The hard part of this site is that it is greasy and charged at once. The target, a putative HTH-type transcriptional regulator from Bacillota, offers a patch built largely from isoleucine and leucine side chains (I96, I106, L112, I120, I140, L144), which calls for a well-fitted nonpolar surface. Around that patch sit an acid, D107, and several bases, K110, R134 and K141, plus loop backbone that can take part in hydrogen bonds. A binder has to fill the oily part without leaving charges badly matched at the rim. All the structures and binding outcomes described here are computational predictions, not laboratory measurements.

Target sequence: MKVEIVVKPELKDTHIVIYTNEITNEIQGIVDSLSNSQNRILTGIKDKKIFLLEDEEIYCFYSENQKVYAKTTKGKLWIKQKLYELENIYDGTSFIRISKSCIVNIDKIKNLDISYVGTIEIVFKNGEREYVSRRYISKIKKYLGI

The starting binder is a 72-residue, three-helix minibinder: GNDDSSSPRILRAARSAVRELEEYKRRGDGDDDELVRLFFRLIRELRRRAGSRRERRLVILAAIAAAAIIID

Folding the sequences together gives this model.
Amino acid sequence: MKVEIVVKPELKDTHIVIYTNEITNEIQGIVDSLSNSQNRILTGIKDKKIFLLEDEEIYCFYSENQKVYAKTTKGKLWIKQKLYELENIYDGTSFIRISKSCIVNIDKIKNLDISYVGTIEIVFKNGEREYVSRRYISKIKKYLGI
Amino acid sequence: GNDDSSSPRILRAARSAVRELEEYKRRGDGDDDELVRLFFRLIRELRRRAGSRRERRLVILAAIAAAAIIID
């Protein structure tokens, strides 16, 4: 097996390309190892299918019945990581924890809705909504330095 | 990540906007409708200034923080 590294400064993300004549168990094992060690490539599960998720496909992560799901352009997917693990993986990105049960992708926010007394709702570009808890507003204020 | 050299101007403006909103509410000079109108004006001005994706993210975070003042 030959391994080459080509540096292309214009790339935003590292690309891995495997040139092979056949997908073997060895090749599949390499792919699985890269997925597990590269926190930027996330997998979600729906109907016994495994989906590779790009950040741009994800509206939010949320917990429901002690499991974590992602709302995505591909639908609701089960995520094996816990919210605190996802918060660490996505630290420094557009993903911000807004409640005990929800991490949102702020790049997917259409607007905030404050029409209802005492509430802040995030409205996503797909029309779905998620609730901001007061505890996590304090965290956002600290991040901003206010 | 956030770079101090690329963030200070918009971050400073966001802090100033939130402080202005807090002060307005503390004084009690206007009604709730006036407070909401001030909120939207300040966020719109921040959004207009924000050019980069990172700056737009800061404006959204500032909007969330400022919304807490409205609902308090």

Helix 3 does most of the work in the starting model. Its R57 pairs with the target's D107, while I60, L61, I64, A67, A68, I70 and I71 run along the nonpolar patch. Helix 1 adds L11, R15 and V18 near the target's L144 and I146, and helix 2 adds F39 against I114. Each variant below is compared with the reference, meaning the best design up to that point.

The first variant carries I64L + A67V, both on the buried side of helix 3. It scores below the reference, so the starting design stays. L64 keeps the contacts I64 had with the target's L112 and I140, and V67 adds I114 to A67's contact with I120. More contact doesn't pay here; perhaps the reshaped side chains fit the patch less well.

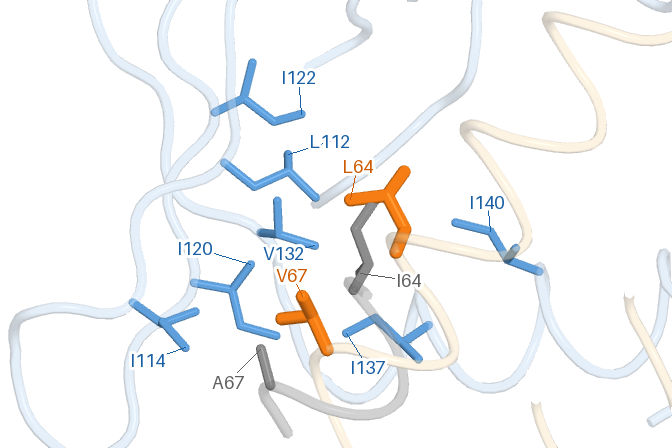
Close-up of I64L + A67V, with the old side chains in gray, the new ones in orange and the target's L112, I114, I120, I122, V132, I137 and I140 in blue. Throughout, dashed lines are the polar contacts of just the one model drawn; a bond that most other predictions lack is treated as absent in the text.

Next is R57A + I64L, which pairs a change at the charged end of helix 3 with the same leucine swap. This variant is expected to be a weaker binder, and neither swap is kept. R57 forms a salt bridge with the target's D107 and lies against S94 and I106; A57 has only a faint contact with I106. L64 holds on to L112 and I140 and also reaches V132. Losing the charge pair is a likely contributor, though the two swaps can't be separated.

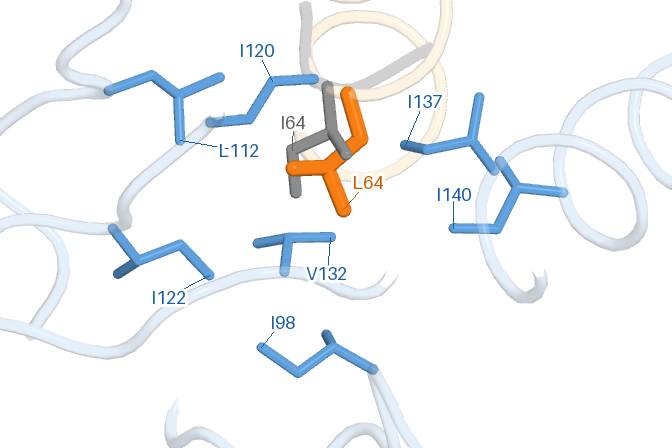
Close-up of I64L beside the target's I98, L112, I120, I122, V132, I137 and I140.

V36R + F40E changes two nonpolar residues on helix 2, neither of which has a steady target contact in the reference. The pair is predicted to be advantageous, and it becomes the new reference. R36 now lies against the target's I114, while E40 still touches nothing steadily. Elsewhere, the side chain of R47 hydrogen-bonds to the backbone of K110, L58 meets Y143 and A63 meets L112. Those extra contacts fit the gain, but how much each swap contributes is unknown.

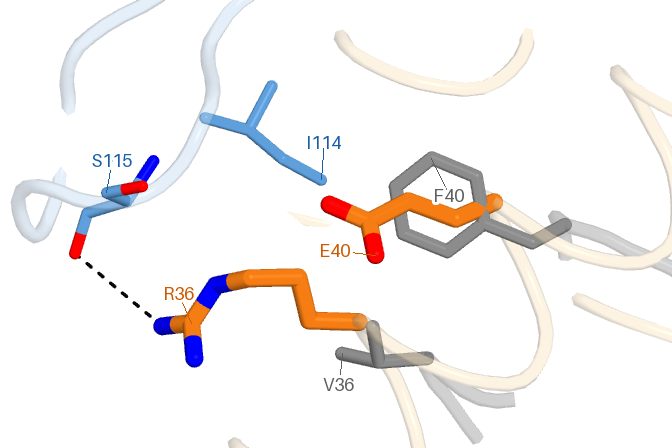
Close-up of V36R + F40E near the target's I114 and S115.

L61F + A63L puts more bulk into the middle of helix 3. It underperforms the reference in silico by a wide margin, so L61 and A63 stay. F61 still covers the target's I140, Y143 and L144, trading I106 for I96, and L63 keeps A63's contact with L112. The damage shows up around them: F39 loses I114, R57 loses its salt bridge with D107 and I64 loses L112. The added size may push the helix out of its best seat.

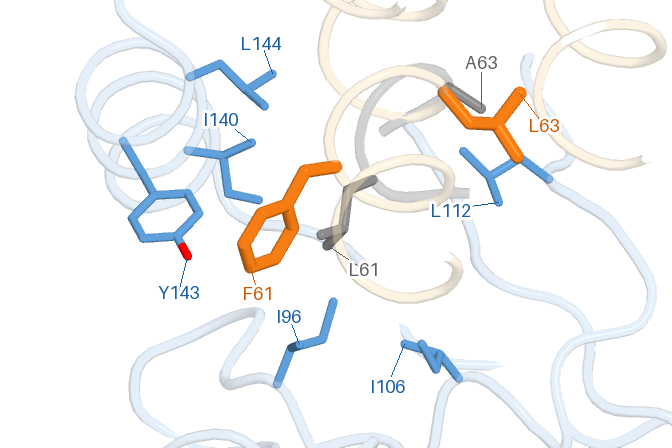
Close-up of L61F + A63L with the target's I96, I106, L112, I140, Y143 and L144.

F39M + I60R swaps an aromatic residue on helix 2 and a nonpolar one on helix 3. The result is predicted to bind more weakly, and the reference is unchanged. M39 barely reaches the target's I114, where F39 makes a proper contact. I60 sits against I106 and I109; R60 instead hydrogen-bonds to the backbone of I106 and comes near the target's K125, another positive charge. Swapping a greasy contact for a charge near a like charge is a plausible cost.

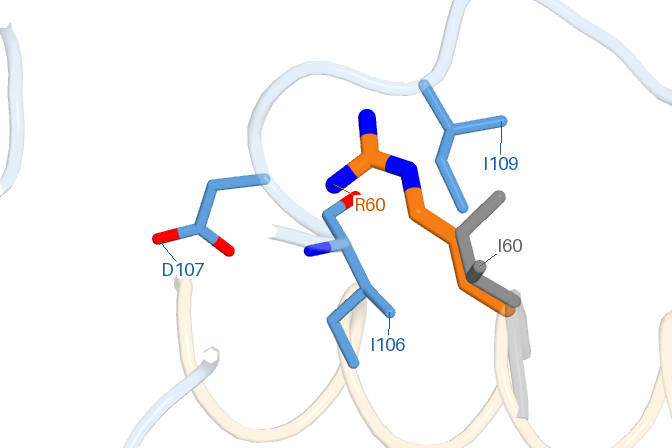
Close-up of I60R with the target's I106, D107 and I109.

R57H + L61F combines a milder replacement for the arginine with the phenylalanine seen earlier. It scores below the reference and is set aside. H57 keeps R57's contacts with the target's S94 and I106 and hydrogen-bonds to D107, but the salt bridge from this position is gone, even though R53 now forms one with D107. F61 covers everything L61 did and adds I96. On paper the contacts look intact, so they don't explain the drop.

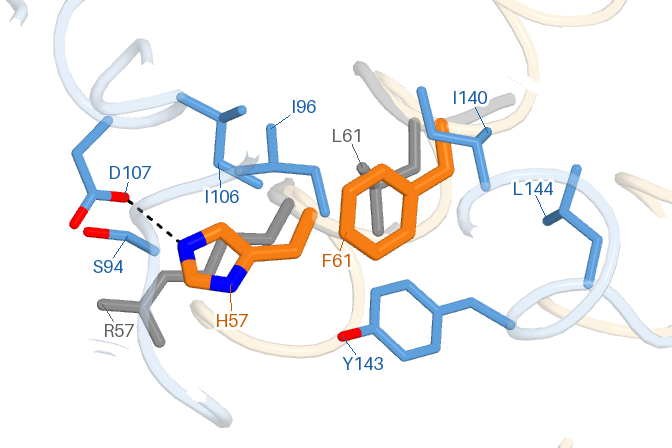
Close-up of R57H + L61F with the target's S94, I96, I106, D107, I140, Y143 and L144.

R47L + A68Y removes a charge from helix 2 and places a large aromatic ring on helix 3. This combination is predicted to be damaging, and the reference holds. R47's side chain hydrogen-bonds to the backbone of the target's K110, and L47 has no steady contact to replace that. Y68 still touches I137, as A68 does, but L58 loses Y143, A63 loses L112 and I64 loses I140. A ring where an alanine sat may be too large for a close helix contact.

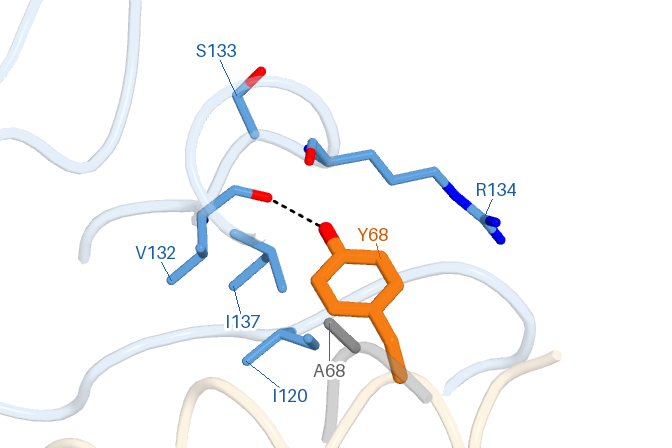
Close-up of A68Y with the target's I120, V132, S133, R134 and I137.

A67I + I70M alters two nonpolar residues near the end of helix 3. It is expected to be a much weaker binder, and both original residues remain. I67 gains the target's L112 and I114 on top of I120, yet M70 loses the contact I70 had with I114. R36 and F39 also come away from I114, and R47 loses its hydrogen bond to the K110 backbone. The extra bulk at 67 may be gained at the expense of helix 2's contacts.

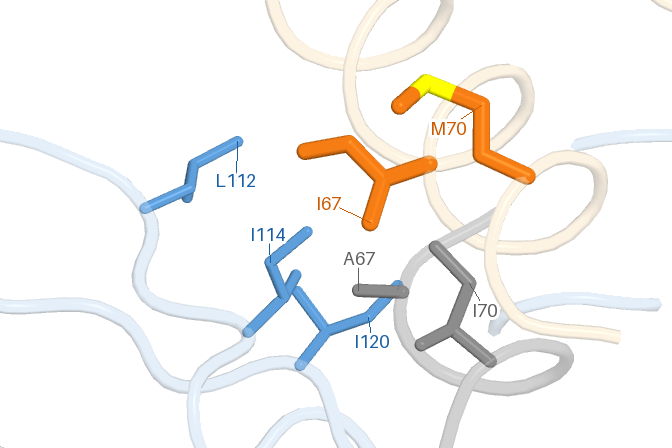
Close-up of A67I + I70M with the target's L112, I114 and I120.

F39N + R54L replaces the helix 2 aromatic with a polar residue and a helix 3 charge with a nonpolar one. The pair is predicted to be tolerated, level with the reference but not above it, so neither swap is adopted. N39 has no steady contact where F39 met the target's I114, and L54 has none where R54 only grazed Y143. I71 now reaches I114, while R53 and R57 lie against D107; against that, L58, A63 and D72 lose contacts. Gains and losses may roughly cancel.

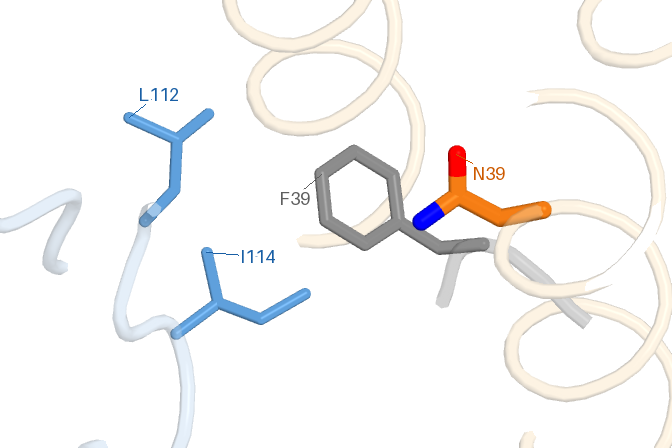
Close-up of F39N with the target's L112 and I114.

R57E + L58M reverses the charge facing the target's D107 and changes the neighboring leucine. It scores far below the reference, which is unchanged. E57 gives up the salt bridge and sits against I96, and M58 makes only weak contact with Y143 and L144, where L58 has a firm one with Y143. L61 also loses I106 and I64 loses L112. A negative side chain near an aspartate should be repelled, which makes E57 a reasonable suspect, though M58 came with it.

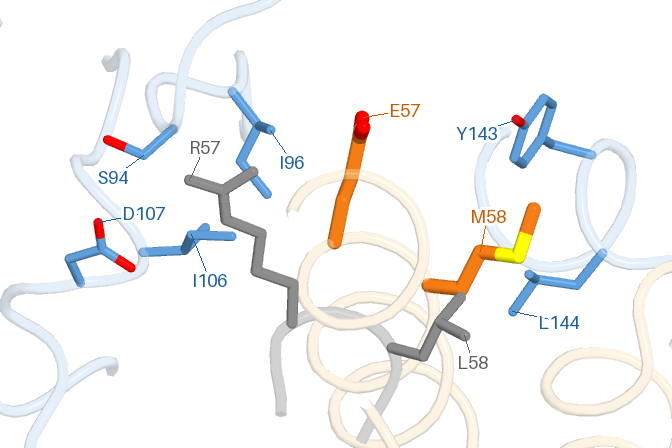
Close-up of R57E + L58M with the target's S94, I96, I106, D107, Y143 and L144.

L61H + A67D puts a polar residue and an acid into the nonpolar stretch of helix 3. The variant is predicted to be severely damaging, and neither swap goes forward. In the reference, L61 covers the target's I106, I140, Y143 and L144, and A67 touches I120. With both swaps, the model no longer places the binder reliably, so there are no trustworthy new contacts to read. Polar and charged groups facing an oily patch are a plausible reason.

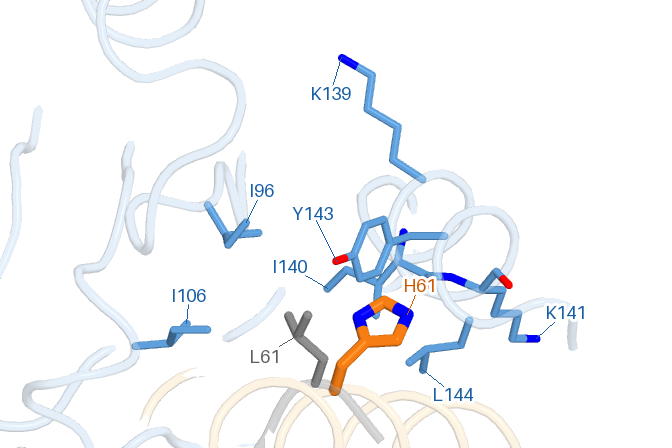
Close-up of L61H, with the variant laid onto the earlier design's pose, and the target's I96, I106, K139, I140, K141, Y143 and L144.

R36F + I64V returns a nonpolar side chain to position 36 and trims the one at 64. Computed binding is much weaker than the reference's, so R36 and I64 stay. F36 has no steady contact, whereas R36 lies against the target's I114. V64 keeps I140 but loses L112, in line with its smaller size. F39's contact with I114, R47's hydrogen bond and the R57 salt bridge with D107 disappear as well, so the loss spreads well beyond the two swapped positions.

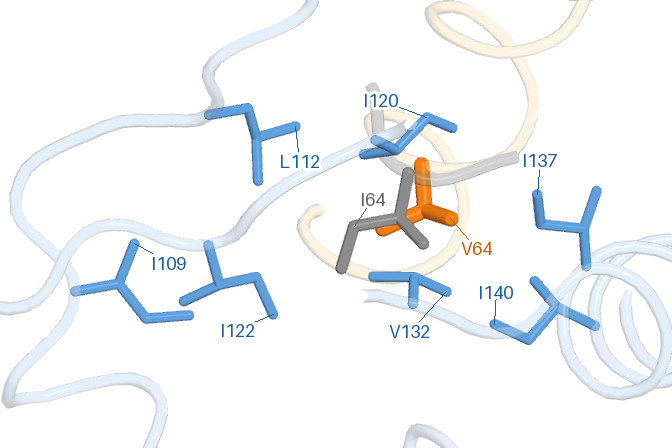
Close-up of I64V with the target's I109, L112, I120, I122, V132, I137 and I140.

R36I + A67I combines another nonpolar choice on helix 2 with the larger residue at 67. It underperforms in silico by a large margin, leaving the reference as it was. I36 loses R36's contact with the target's I114, while I67 keeps I120 and adds L112. F39 lets go of I114 and R47 loses the K110 backbone. As before, more contact at 67 comes with less from helix 2, possibly because the larger side chain shifts the binder.

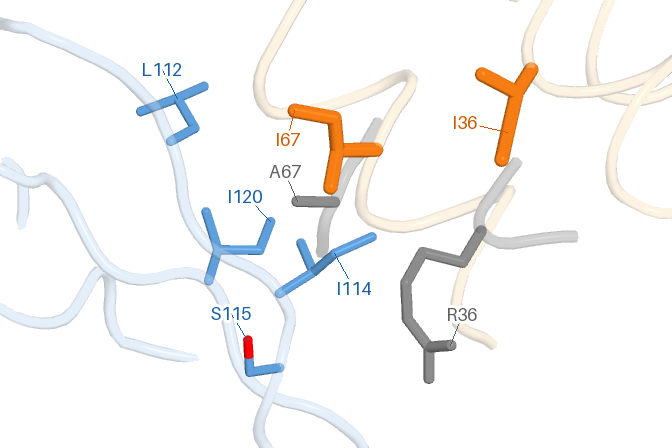
Close-up of R36I + A67I with the target's L112, I114, S115 and I120.

L58R + A67L adds a positive charge on helix 3 and a still bulkier group at 67. The prediction is far weaker binding, and both swaps are dropped. R58 barely meets the target's L144, where L58 sits firmly against Y143. L67 spans L112, I114 and I120, but F39 loses I114, I60 loses I106 and R47 loses its hydrogen bond. Extra size at 67 again fails to compensate for what goes missing around it.

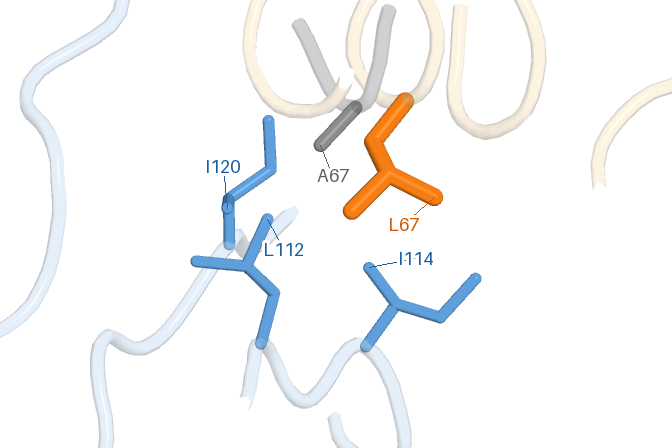
Close-up of A67L with the target's L112, I114 and I120.

I71Y + D72S changes the last two residues of the binder, at the end of helix 3 and just beyond it. This variant outperforms the reference in silico and replaces it. I71 lies against the target's G118, T119, I120 and R134. Y71 reaches I114, V117, G118 and T119, its side chain hydrogen-bonds to the backbone of I114, and its own backbone hydrogen-bonds to R134. S72 gives up D72's salt bridge with R134, and I70 loses I114. An aromatic ring with a polar hydroxyl suits a loop offering both nonpolar surface and backbone, which may outweigh those losses.

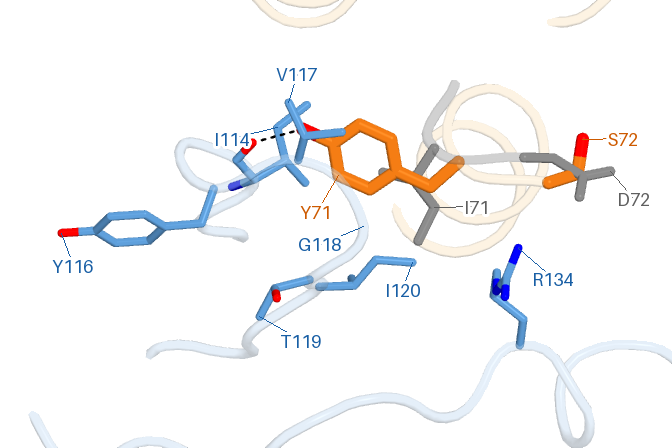
Close-up of I71Y + D72S with the target's I114, Y116, V117, G118, T119, I120 and R134.

A65V + Y71L enlarges a small helix 3 residue and replaces the new tyrosine with leucine. It is predicted to bind more weakly, so Y71 and A65 are retained. V65 settles against the target's I140 and K141, which A65 only brushes. L71 still touches I114, T119 and I120 but has neither of Y71's hydrogen bonds. R36 also loses I114 and S115, and L58 loses Y143. The missing polar contacts are a likely part of the cost.

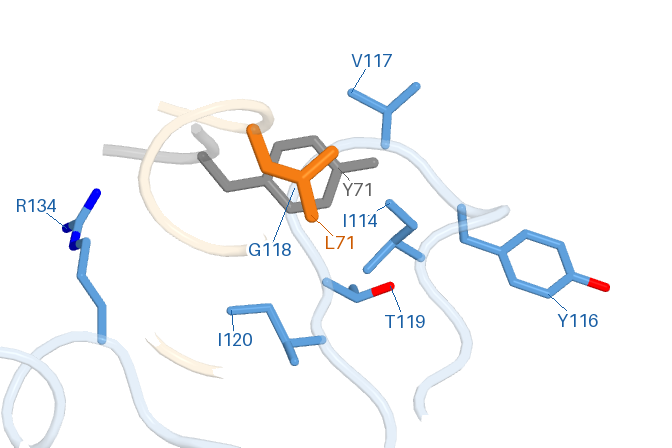
Close-up of Y71L with the target's I114, Y116, V117, G118, T119, I120 and R134.

F39I + Y71L pairs the same leucine with a smaller, non-aromatic residue on helix 2. It scores far below the reference, and neither swap is kept. I39 has no steady contact where F39 meets the target's I114. L71 sits against G118, T119 and I120, again without Y71's hydrogen bonds, and R36 loses S115. A new salt bridge between E22 and the target's K141 doesn't rescue the prediction. Losing the tyrosine's polar contacts is again a plausible factor.

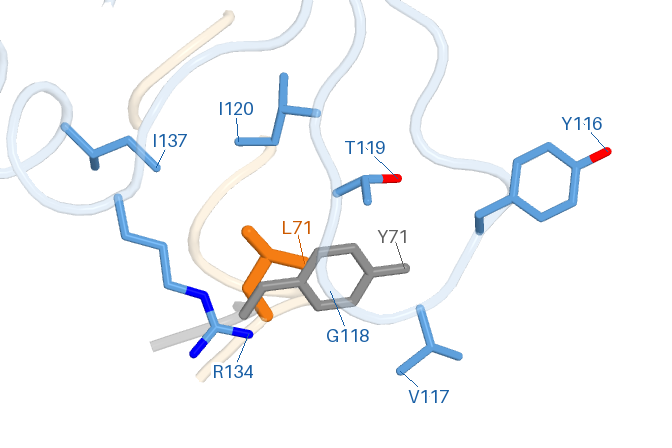
Close-up of Y71L with the target's Y116, V117, G118, T119, I120, R134 and I137.

The best design overall is therefore the starting binder with V36R, F40E, I71Y and D72S, and it is predicted to bind far more tightly than the start: GNDDSSSPRILRAARSAVRELEEYKRRGDGDDDELRRLFERLIRELRRRAGSRRERRLVILAAIAAAAIIYS

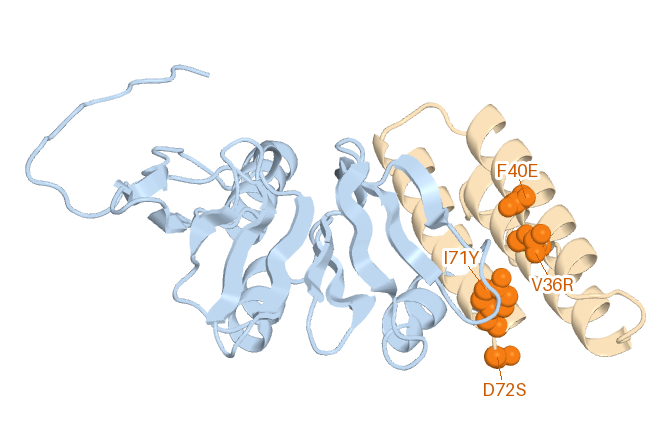
The whole final complex, with the target pale blue, the binder pale orange and the side chains that differ from the start shown as orange spheres.

What do the predictions favor for this target? Mostly a helix 3 with a closely fitted nonpolar face. L61 covers the target's I106, I140, Y143 and L144, and I64 covers L112 and I140; every replacement tried at either position scores lower, always in company with another swap. Keep the residue at 67 small: valine, isoleucine and leucine all gain contacts there, yet none of their variants improves. Larger residues at 63 and 68 also appear only in losing pairs.

At the charged edge, the favored choice is a positive side chain facing D107. R57 does this, and the variants with alanine, histidine or glutamate there all fall short, the glutamate one badly. On helix 2, R36 beside I114 and S115 belongs to a favorable pair, and the variants that make it nonpolar again do much worse. R47 adds a hydrogen bond to the K110 backbone, although its own importance isn't isolated. F39 is less clear-cut, since the asparagine variant holds level while the methionine and isoleucine ones, with different partners, do not.

At the end of helix 3, position 71 favors an aromatic side chain that can also hydrogen-bond. Y71 serves the loop from I114 to T119, and both leucine variants lose ground. The things to avoid are polar or acidic groups facing the isoleucine-rich patch, a negative charge near D107, and extra bulk where the helix sits close. Since the swaps came in pairs, treat these as strong hints about positions, not as proven effects of single residues.